Side-chain replacements in a minibinder for a ribonuclease P protein

The target is the protein component of ribonuclease P from Hippea: MVSLKKHYKSLTSKEFKEVYEKGGKVVTPFFVLFTLKDKENLKVGVVASKKIGKAVKRNRAKRRLREIVRLSQPFLPNNIWIVLIARKAVLEADFQRMQNLFLNKLKNEPNK

The starting design is a 63-residue minibinder: MEEDLTDDEFTALVIAVLPAVIDAIMAEYGPDAPIGDIDIDAPVDKEARKTLRRLRKEKKKAQ

This is the structural model for those sequences.
Amino acid sequence: MVSLKKHYKSLTSKEFKEVYEKGGKVVTPFFVLFTLKDKENLKVGVVASKKIGKAVKRNRAKRRLREIVRLSQPFLPNNIWIVLIARKAVLEADFQRMQNLFLNKLKNEPNK
Amino acid sequence: MEEDLTDDEFTALVIAVLPAVIDAIMAEYGPDAPIGDIDIDAPVDKEARKTLRRLRKEKKKAQ
């Protein structure tokens, strides 16, 4: 079996704004999750702020968030746009716990 | 300086300023360029301080 590949696309700035304005929002200890369902494809954007740390830490936070999405793709619909905002805890948190929380919140967040 | 915001306070401010950051990116690069990620730095700090000051005034008034 081959490793999971990234099959999602990057949001544009217009699409980021649409997800922010219309998407369902969930705040978790590790990230903030916005989801907008009933879209044409799977798209993802990640956000890191200066609170995370310097550039190395911000890049690590963004990479961990992208990895959550990449490894979760077999369980995601292909018609949803997602924004993830890193919180500081994402740097050291248990990955499996974060992934389980991500999937649980997506399944329990109906979106219009 | 009030740079020791709690994680919850800072998270709320990031969410609050995100539309302005997106608008700035859109103005600079256009609405249709894929961006994939957003780094929020100095402009967020300035707007966050303005927003925090306003929220603290509203808190005191409500007490």
């Amino acid at each position: 079996m081959v490793s999971l590949k990234k099959h999602y696309k990057s949001l544009t700035s217009k699409e980021f704004k649409e997800v922010y304005e219309k998407g369902g929002k969930v705040v978790t200890p590790f990230f903030v999750l916005f989801t907008l369902k009933d879209k044409e494809n799977l798209k993802v954007g990640v956000v890191a702020s200066k609170k995370i740390g310097k550039a190395v830490k911000r890049n690590r936070a963004k990479r961990r968030l992208r990895e959550i999405v990449r490894l979760s793709q077999p369980f995601l619909p292909n018609n949803i746009w997602i924004v993830l905002i890193a919180r500081k805890a994402v740097l050291e948190a248990d990955f499996q716990r974060m992934q389980n929380l991500f999937l649980n919140k997506l399944k329990n967040e109906p979106n219009k | 300086m009030e740079e020791d915001l709690t994680d919850d306070e800072f998270t709320a401010l990031v969410i609050a300023v995100l539309p302005a950051v997106i608008d700035a990116i859109m103005a600079e690069y256009g609405p249709d360029a894929p961006i994939g990620d957003i780094d929020i730095d100095a402009p967020v700090d300035k707007e966050a301080r303005k927003t925090l000051r306003r929220l603290r005034k509203e808190k005191k008034k409500a007490q």

The site on the target includes a helix bearing S13, F16, K17 and Y20, the loop just before it, and strand residues such as V32 and V47. Around them lie the basic residues K50, K51, R58, K62 and R87. The binder meets this surface with its first helix, a long loop and the beginning of its second helix.

All structures and binding outcomes here come from computation, not measurement. Each variant makes one replacement in the template, meaning the best design so far, and is compared with it.

Problem. Binder I40, in the second helix, rests against target V47 and S49 and forms backbone hydrogen bonds with A48 and K50. What is the predicted effect of I40E on binding?

Solution. Decline. E40 only grazes target A48 and K50, and the backbone bonds are gone. A carboxylate is probably a poor partner for the nonpolar V47, even with lysines nearby.

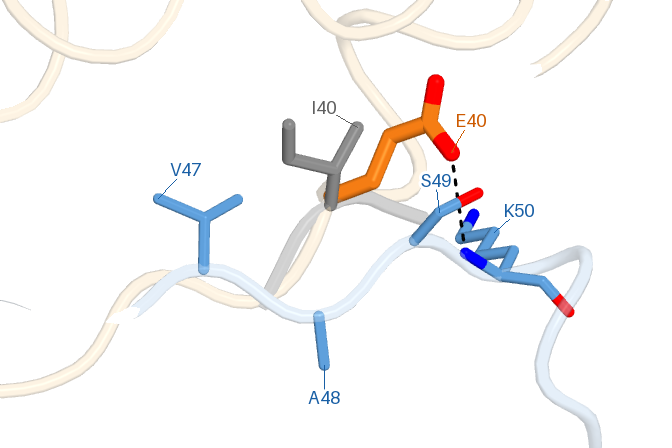
I40E near target V47, A48, S49 and K50, with the old side chain gray, the new one orange and target residues blue. The close-ups each come from a single predicted structure, whose polar contacts are dashed; the text follows the consensus of the predictions, so the two can differ.

Problem. Binder F10, in the first helix, lies against target K51. Would you expect F10Y to make the binder stick better?

Solution. Yes, predicted binding improves, and this variant becomes the template. Y10 keeps K51 and also reaches target S49, while binder L18 gains contact with target F16. Tyrosine retains the ring and adds a hydroxyl, which plausibly suits this polar edge.

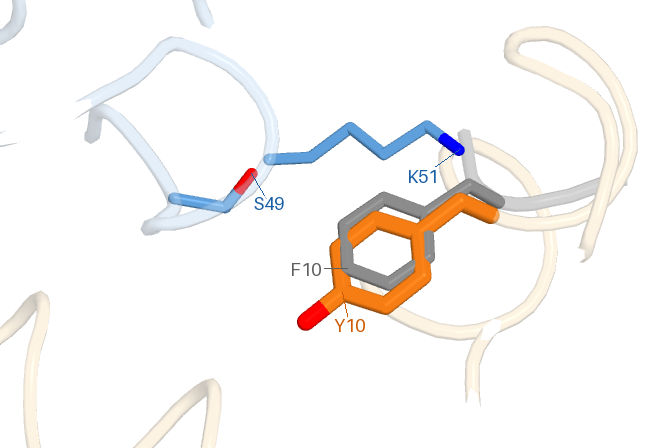
F10Y with target S49 and K51.

Problem. Binder A16, in the first helix, hardly meets target Y20. Is predicted binding impaired by A16V?

Solution. No, it is roughly preserved, and the template stays. V16 is just as marginal to Y20, so the added bulk seems to find nothing to cover.

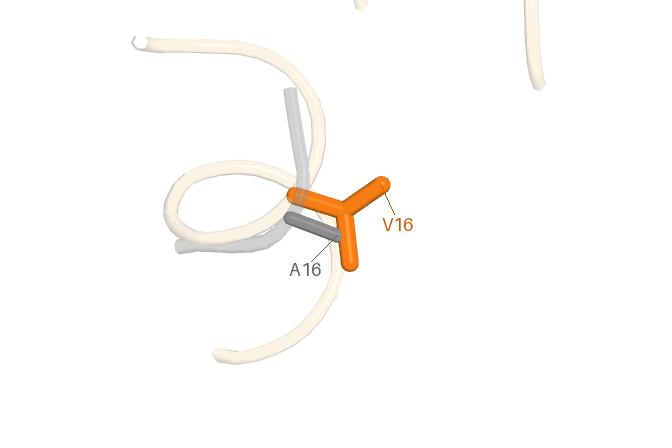
A16V, with no target residue close enough to draw.

Problem. Binder D7, early in the first helix, forms a salt bridge with target R87. What verdict describes the predicted change with D7M?

Solution. None. M7 lies against target K51 and K88, while its salt bridge and binder T11's contacts with R87 disappear. Nonpolar contact along the lysine chains may offset those losses. D7 is retained.

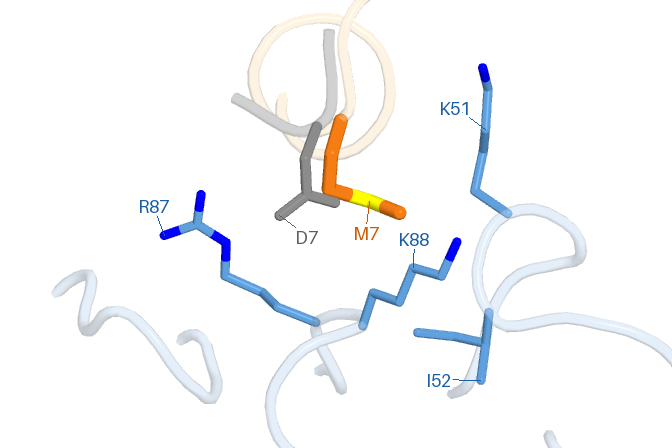
D7M with target K51, I52, R87 and K88.

Problem. Binder P19 sits within the first helix, against target Y20. Does P19M give a tighter predicted complex?

Solution. No, predicted binding is far worse. No reliable pose emerges, so contacts cannot explain the result. Proline may supply both a compact surface for the tyrosine ring and a helix shape that methionine does not reproduce.

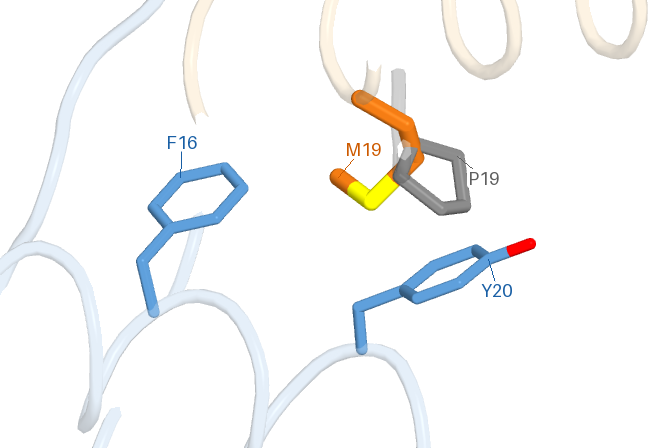
P19M with target F16 and Y20.

Problem. Binder T11, in the first helix, touches target R87 and hydrogen-bonds to it. Does T11D impair modelled binding?

Solution. Yes, it is impaired. D11 forms a salt bridge with R87, but binder D7 loses its own. With D7 and D8 already nearby, another acid probably competes for the same arginine.

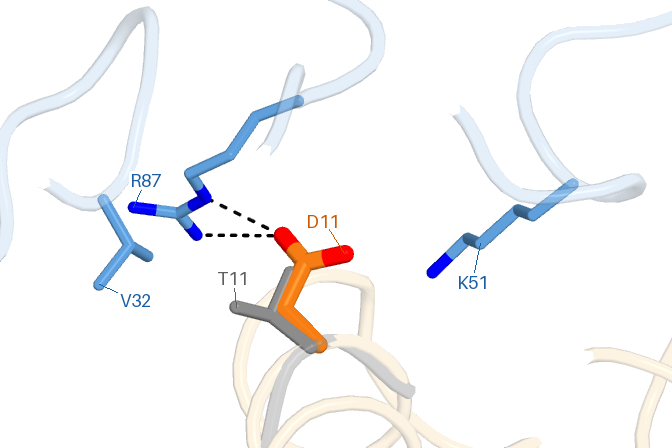
T11D with target V32, K51 and R87.

Problem. The template still has binder P19 against target Y20. Describe the predicted consequence of P19Y.

Solution. Decline, and a large one, with no trustworthy pose. Since both a flexible chain and an aromatic ring fare badly here, the position probably depends on proline's small size or backbone geometry.

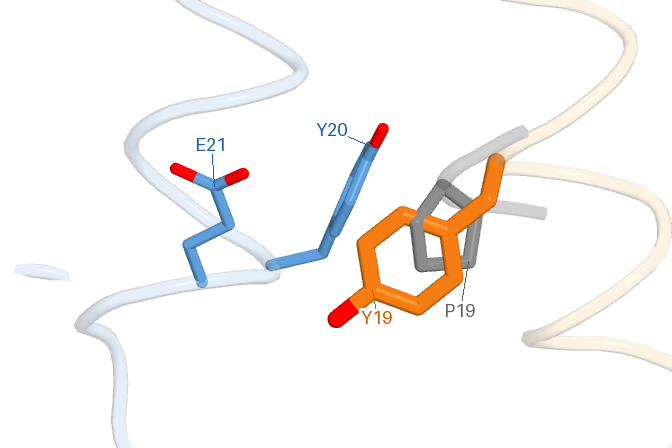
P19Y with target Y20 and E21.

Problem. Binder D41, in the second helix, forms salt bridges with target R58 and K62, touches A48 and R58, and hydrogen-bonds to the A48 backbone. Is D41Y expected to strengthen binding?

Solution. No, predicted binding is worse. Y41 leans on target K50 and R58 but makes neither the salt bridges nor the hydrogen bond. Ring contact apparently cannot replace a negative charge in this basic patch.

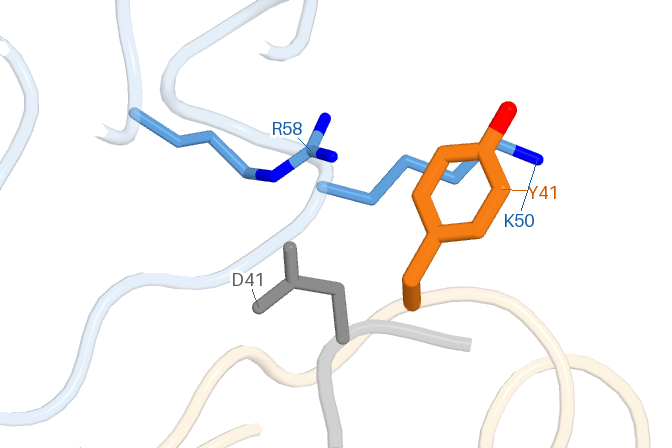
D41Y with target K50 and R58, the old binder laid onto the new pose.

Problem. Binder A33, in the loop, shares a backbone hydrogen bond with target S13. Does predicted binding suffer with A33Q?

Solution. No, it holds about level, and A33 stays. Q33 makes the same bond, which needs no side-chain atoms and so probably tolerates the replacement.

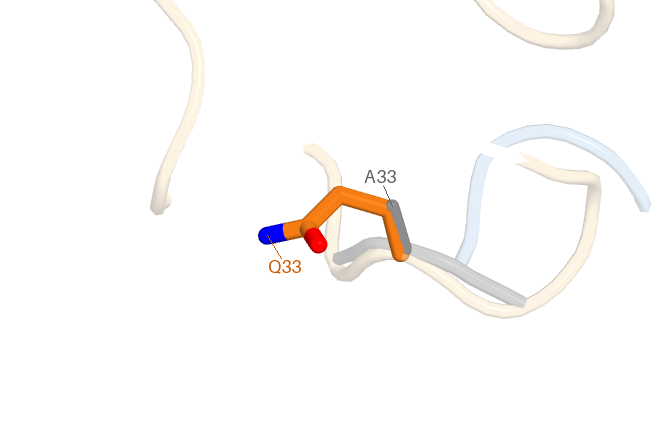
A33Q, with no target residue near enough to show.

Problem. Binder G30, where the first helix gives way to the loop, only brushes target S13. Which word sums up the predicted effect of G30V?

Solution. Decline, by a wide margin. The model cannot place the binder with confidence. So faint a contact explains little, but glycine can adopt backbone angles that strain valine, and this turn may need them.

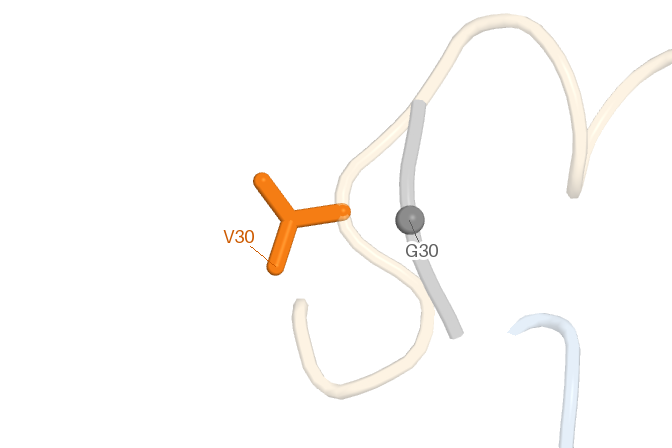
G30V, with no target residue within drawing range.

Problem. Binder L5, ahead of the first helix, makes a hydrogen bond to target K51 through its backbone. In your view, does L5E improve predicted binding?

Solution. No, it stays roughly where it was, as does the template. E5 has no lasting target contact, while binder V14 gains one with target I85. The lost bond appears dispensable.

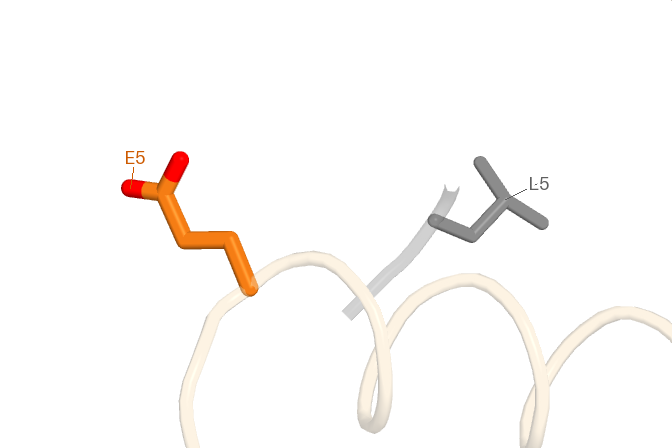
L5E, the old binder laid onto the new pose, with no target residue close enough to draw.

Problem. Binder I25, late in the first helix, makes only glancing contact with target S13. Is computed binding weakened by I25F?

Solution. Yes, it is weakened. F25 now presses on S13, but binder G36 loses its hydrogen bond to target S10, and binder D41 loses its hold on target A48. The bulky ring may shift the loop and second helix.

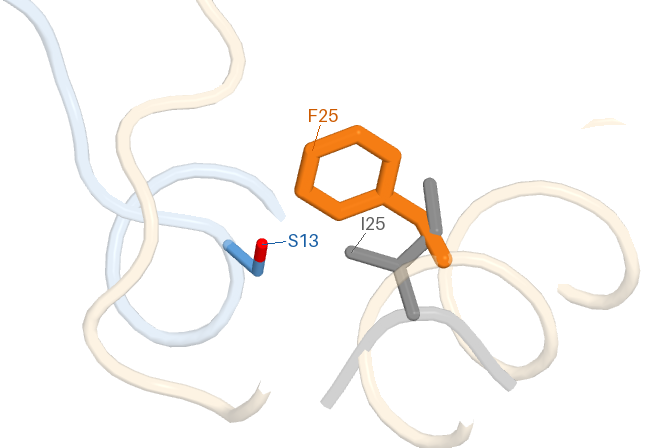
I25F with target S13.

Problem. Binder I35, in the loop, nestles against target L11, S13 and F16 and shares a backbone hydrogen bond with L11. Give a one-word prediction for I35R.

Solution. Decline. R35 keeps the backbone bond and still touches S13 and F16, but no longer fits against L11. A long, charged side chain probably suits this largely nonpolar spot less well than isoleucine.

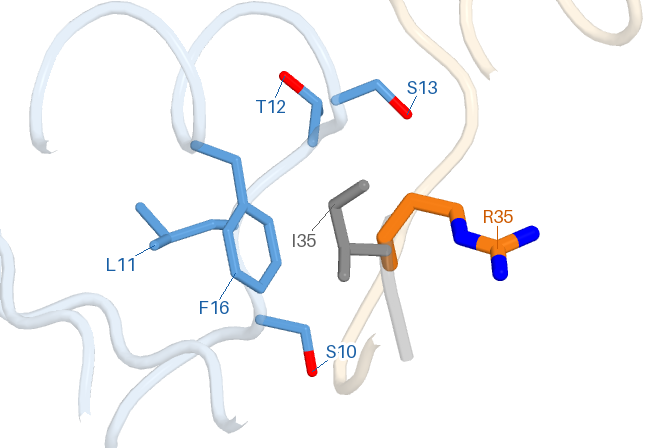
I35R with target S10, L11, T12, S13 and F16.

Problem. Binder I22, in the first helix, lies across target S13, F16 and K17. Should I22P make the binder hold on more tightly?

Solution. No, predicted binding is far worse, and no dependable pose is found. Proline offers less nonpolar reach and lacks the amide hydrogen used in helical bonding. Coming one turn after binder P19, it likely distorts the helix.

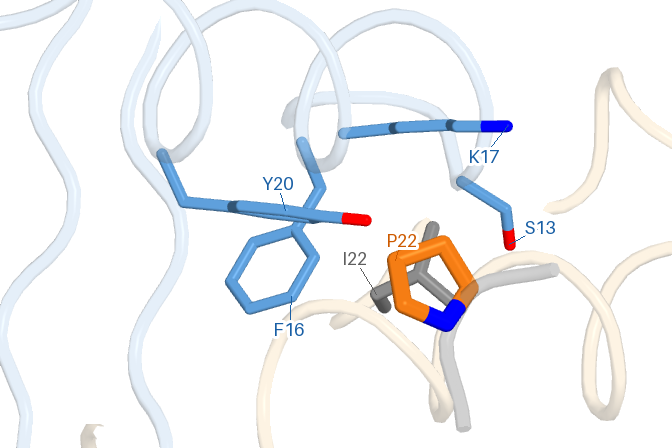
I22P with target S13, F16, K17 and Y20.

Problem. Binder D41 still pairs with target R58 and K62 and bonds to the A48 backbone. Is predicted binding impaired by D41W?

Solution. Yes, impaired. Like tyrosine, W41 rests on target K50 and R58 without the polar bonds. Binder D39 picks up a salt bridge to R58, apparently too little to compensate. Both variants suggest that a small acid suits position 41 better than a ring.

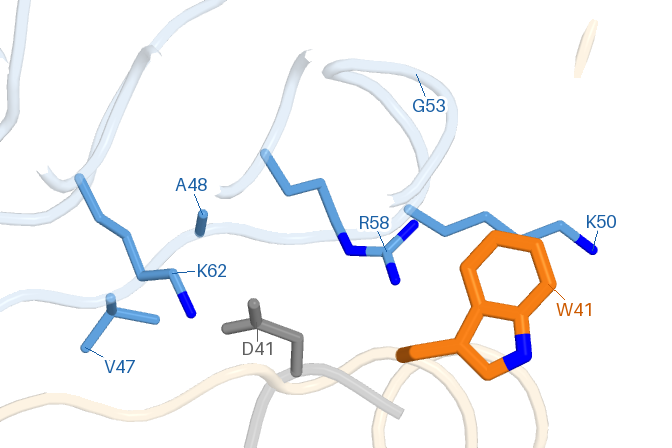
D41W with target V47, A48, K50, G53, R58 and K62.

Problem. Binder P43, in the second helix, has no consistent contact with the target. What does P43L do to predicted binding?

Solution. Improvement, so this variant is the new template. L43 has no consistent contact either, but binder I35 gains target T12 and G45, and binder I25 gains target S13. The effect looks indirect: leucine may steady the helix and help seat the neighboring loop.

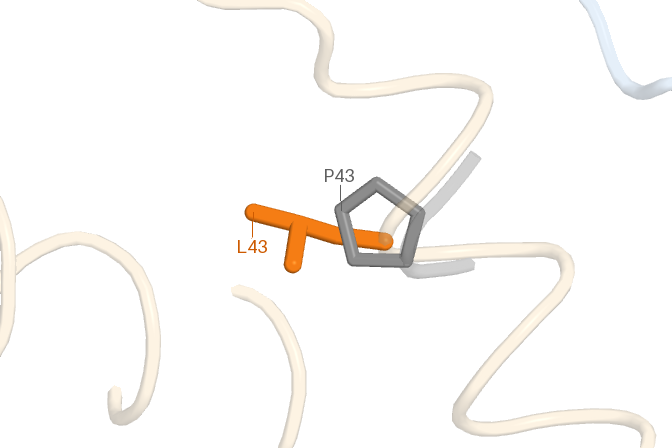
P43L, with no target residue near enough to draw.

Problem. Binder I35 now touches target L11, T12, S13, F16 and G45, and keeps its backbone bond with L11. Do you expect I35Q to bind better?

Solution. No, predicted binding is far worse. Q35 retains the backbone bond, but its side chain meets only F16. Together with the arginine variant, this suggests that the spot needs a nonpolar side chain, and that the backbone bond alone is insufficient.

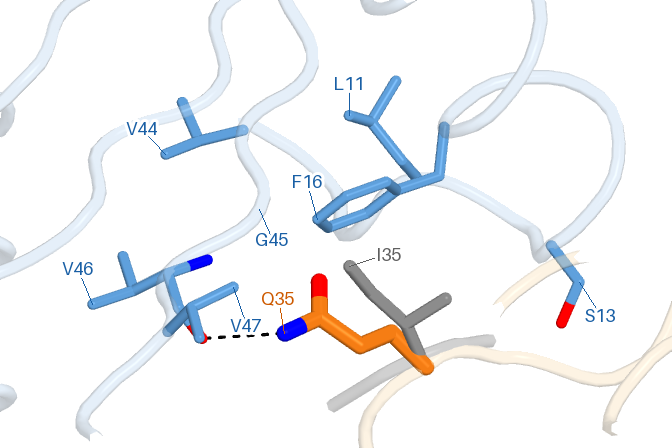
I35Q with target L11, S13, F16, V44, G45, V46 and V47.

Problem. Binder I25 currently rests on target S13. Does I25L impair predicted binding?

Solution. Not at all; it is enhanced, and the variant becomes the template. L25 reaches target F16, and binder I22 gains target Y20, although binder D23 loses its salt bridge to target K17 and the loop loses hydrogen bonds to S13. Leucine's shape probably finds the aromatic surface that isoleucine, and phenylalanine in the earlier template, miss.

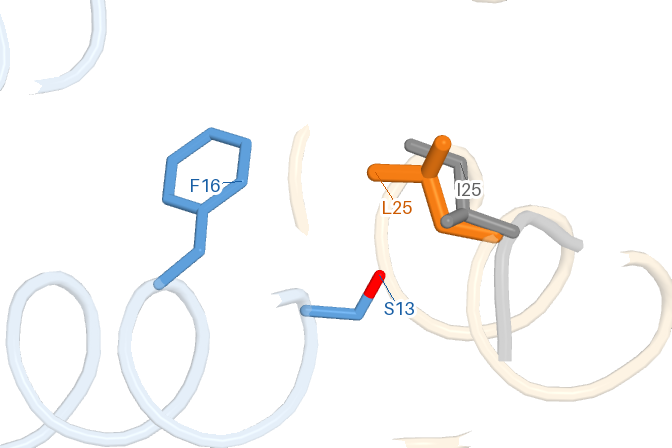
I25L with target S13 and F16.

Problem. Binder D32, in the loop, sits at the fringe of target T12. Describe the predicted consequence of D32P.

Solution. Decline, and a steep one. P32 only skims target T12 and S13, and binder L25 adds contact with S13, so the contacts do not account for it. A second proline directly after binder P31 may constrain the loop unfavorably.

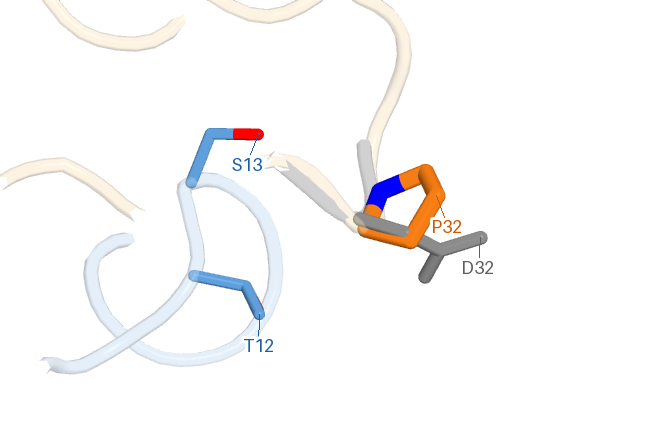
D32P with target T12 and S13.

The best design carries F10Y, P43L and I25L, and is predicted to bind far better than the start, with a confidently modelled interface: MEEDLTDDEYTALVIAVLPAVIDALMAEYGPDAPIGDIDIDALVDKEARKTLRRLRKEKKKAQ

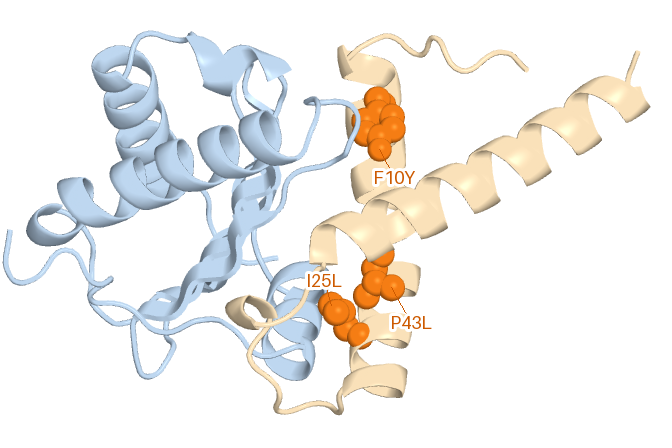
The whole final complex, with the target pale blue, the binder pale orange and the side chains that differ from the start as orange spheres.

The predictions favor a nonpolar center built on target F16 and Y20. Binder L18, I22, L25, I35 and I40 all meet F16, and L18, P19 and I22 meet Y20. Aliphatic side chains suit this face, with leucine preferred over isoleucine or phenylalanine at 25. Polar or charged replacements at 35 and 40 are best avoided.

At the basic rim, the predictions favor specific pairings. Binder D41 serves target K62 and the A48 backbone better than an aromatic residue does, and binder Y10 suits target S49 and K51. Target R87 is met by binder D7, D8 and T11; the acid at 7 can give way to methionine, while an extra acid at 11 costs predicted binding.

Backbone shape appears to matter as well. The predictions favor keeping binder P19 and G30, avoiding proline at 22 and 32, and using leucine in place of proline at 43. Positions 5, 16 and 33 tolerate the replacements tried, with no predicted gain.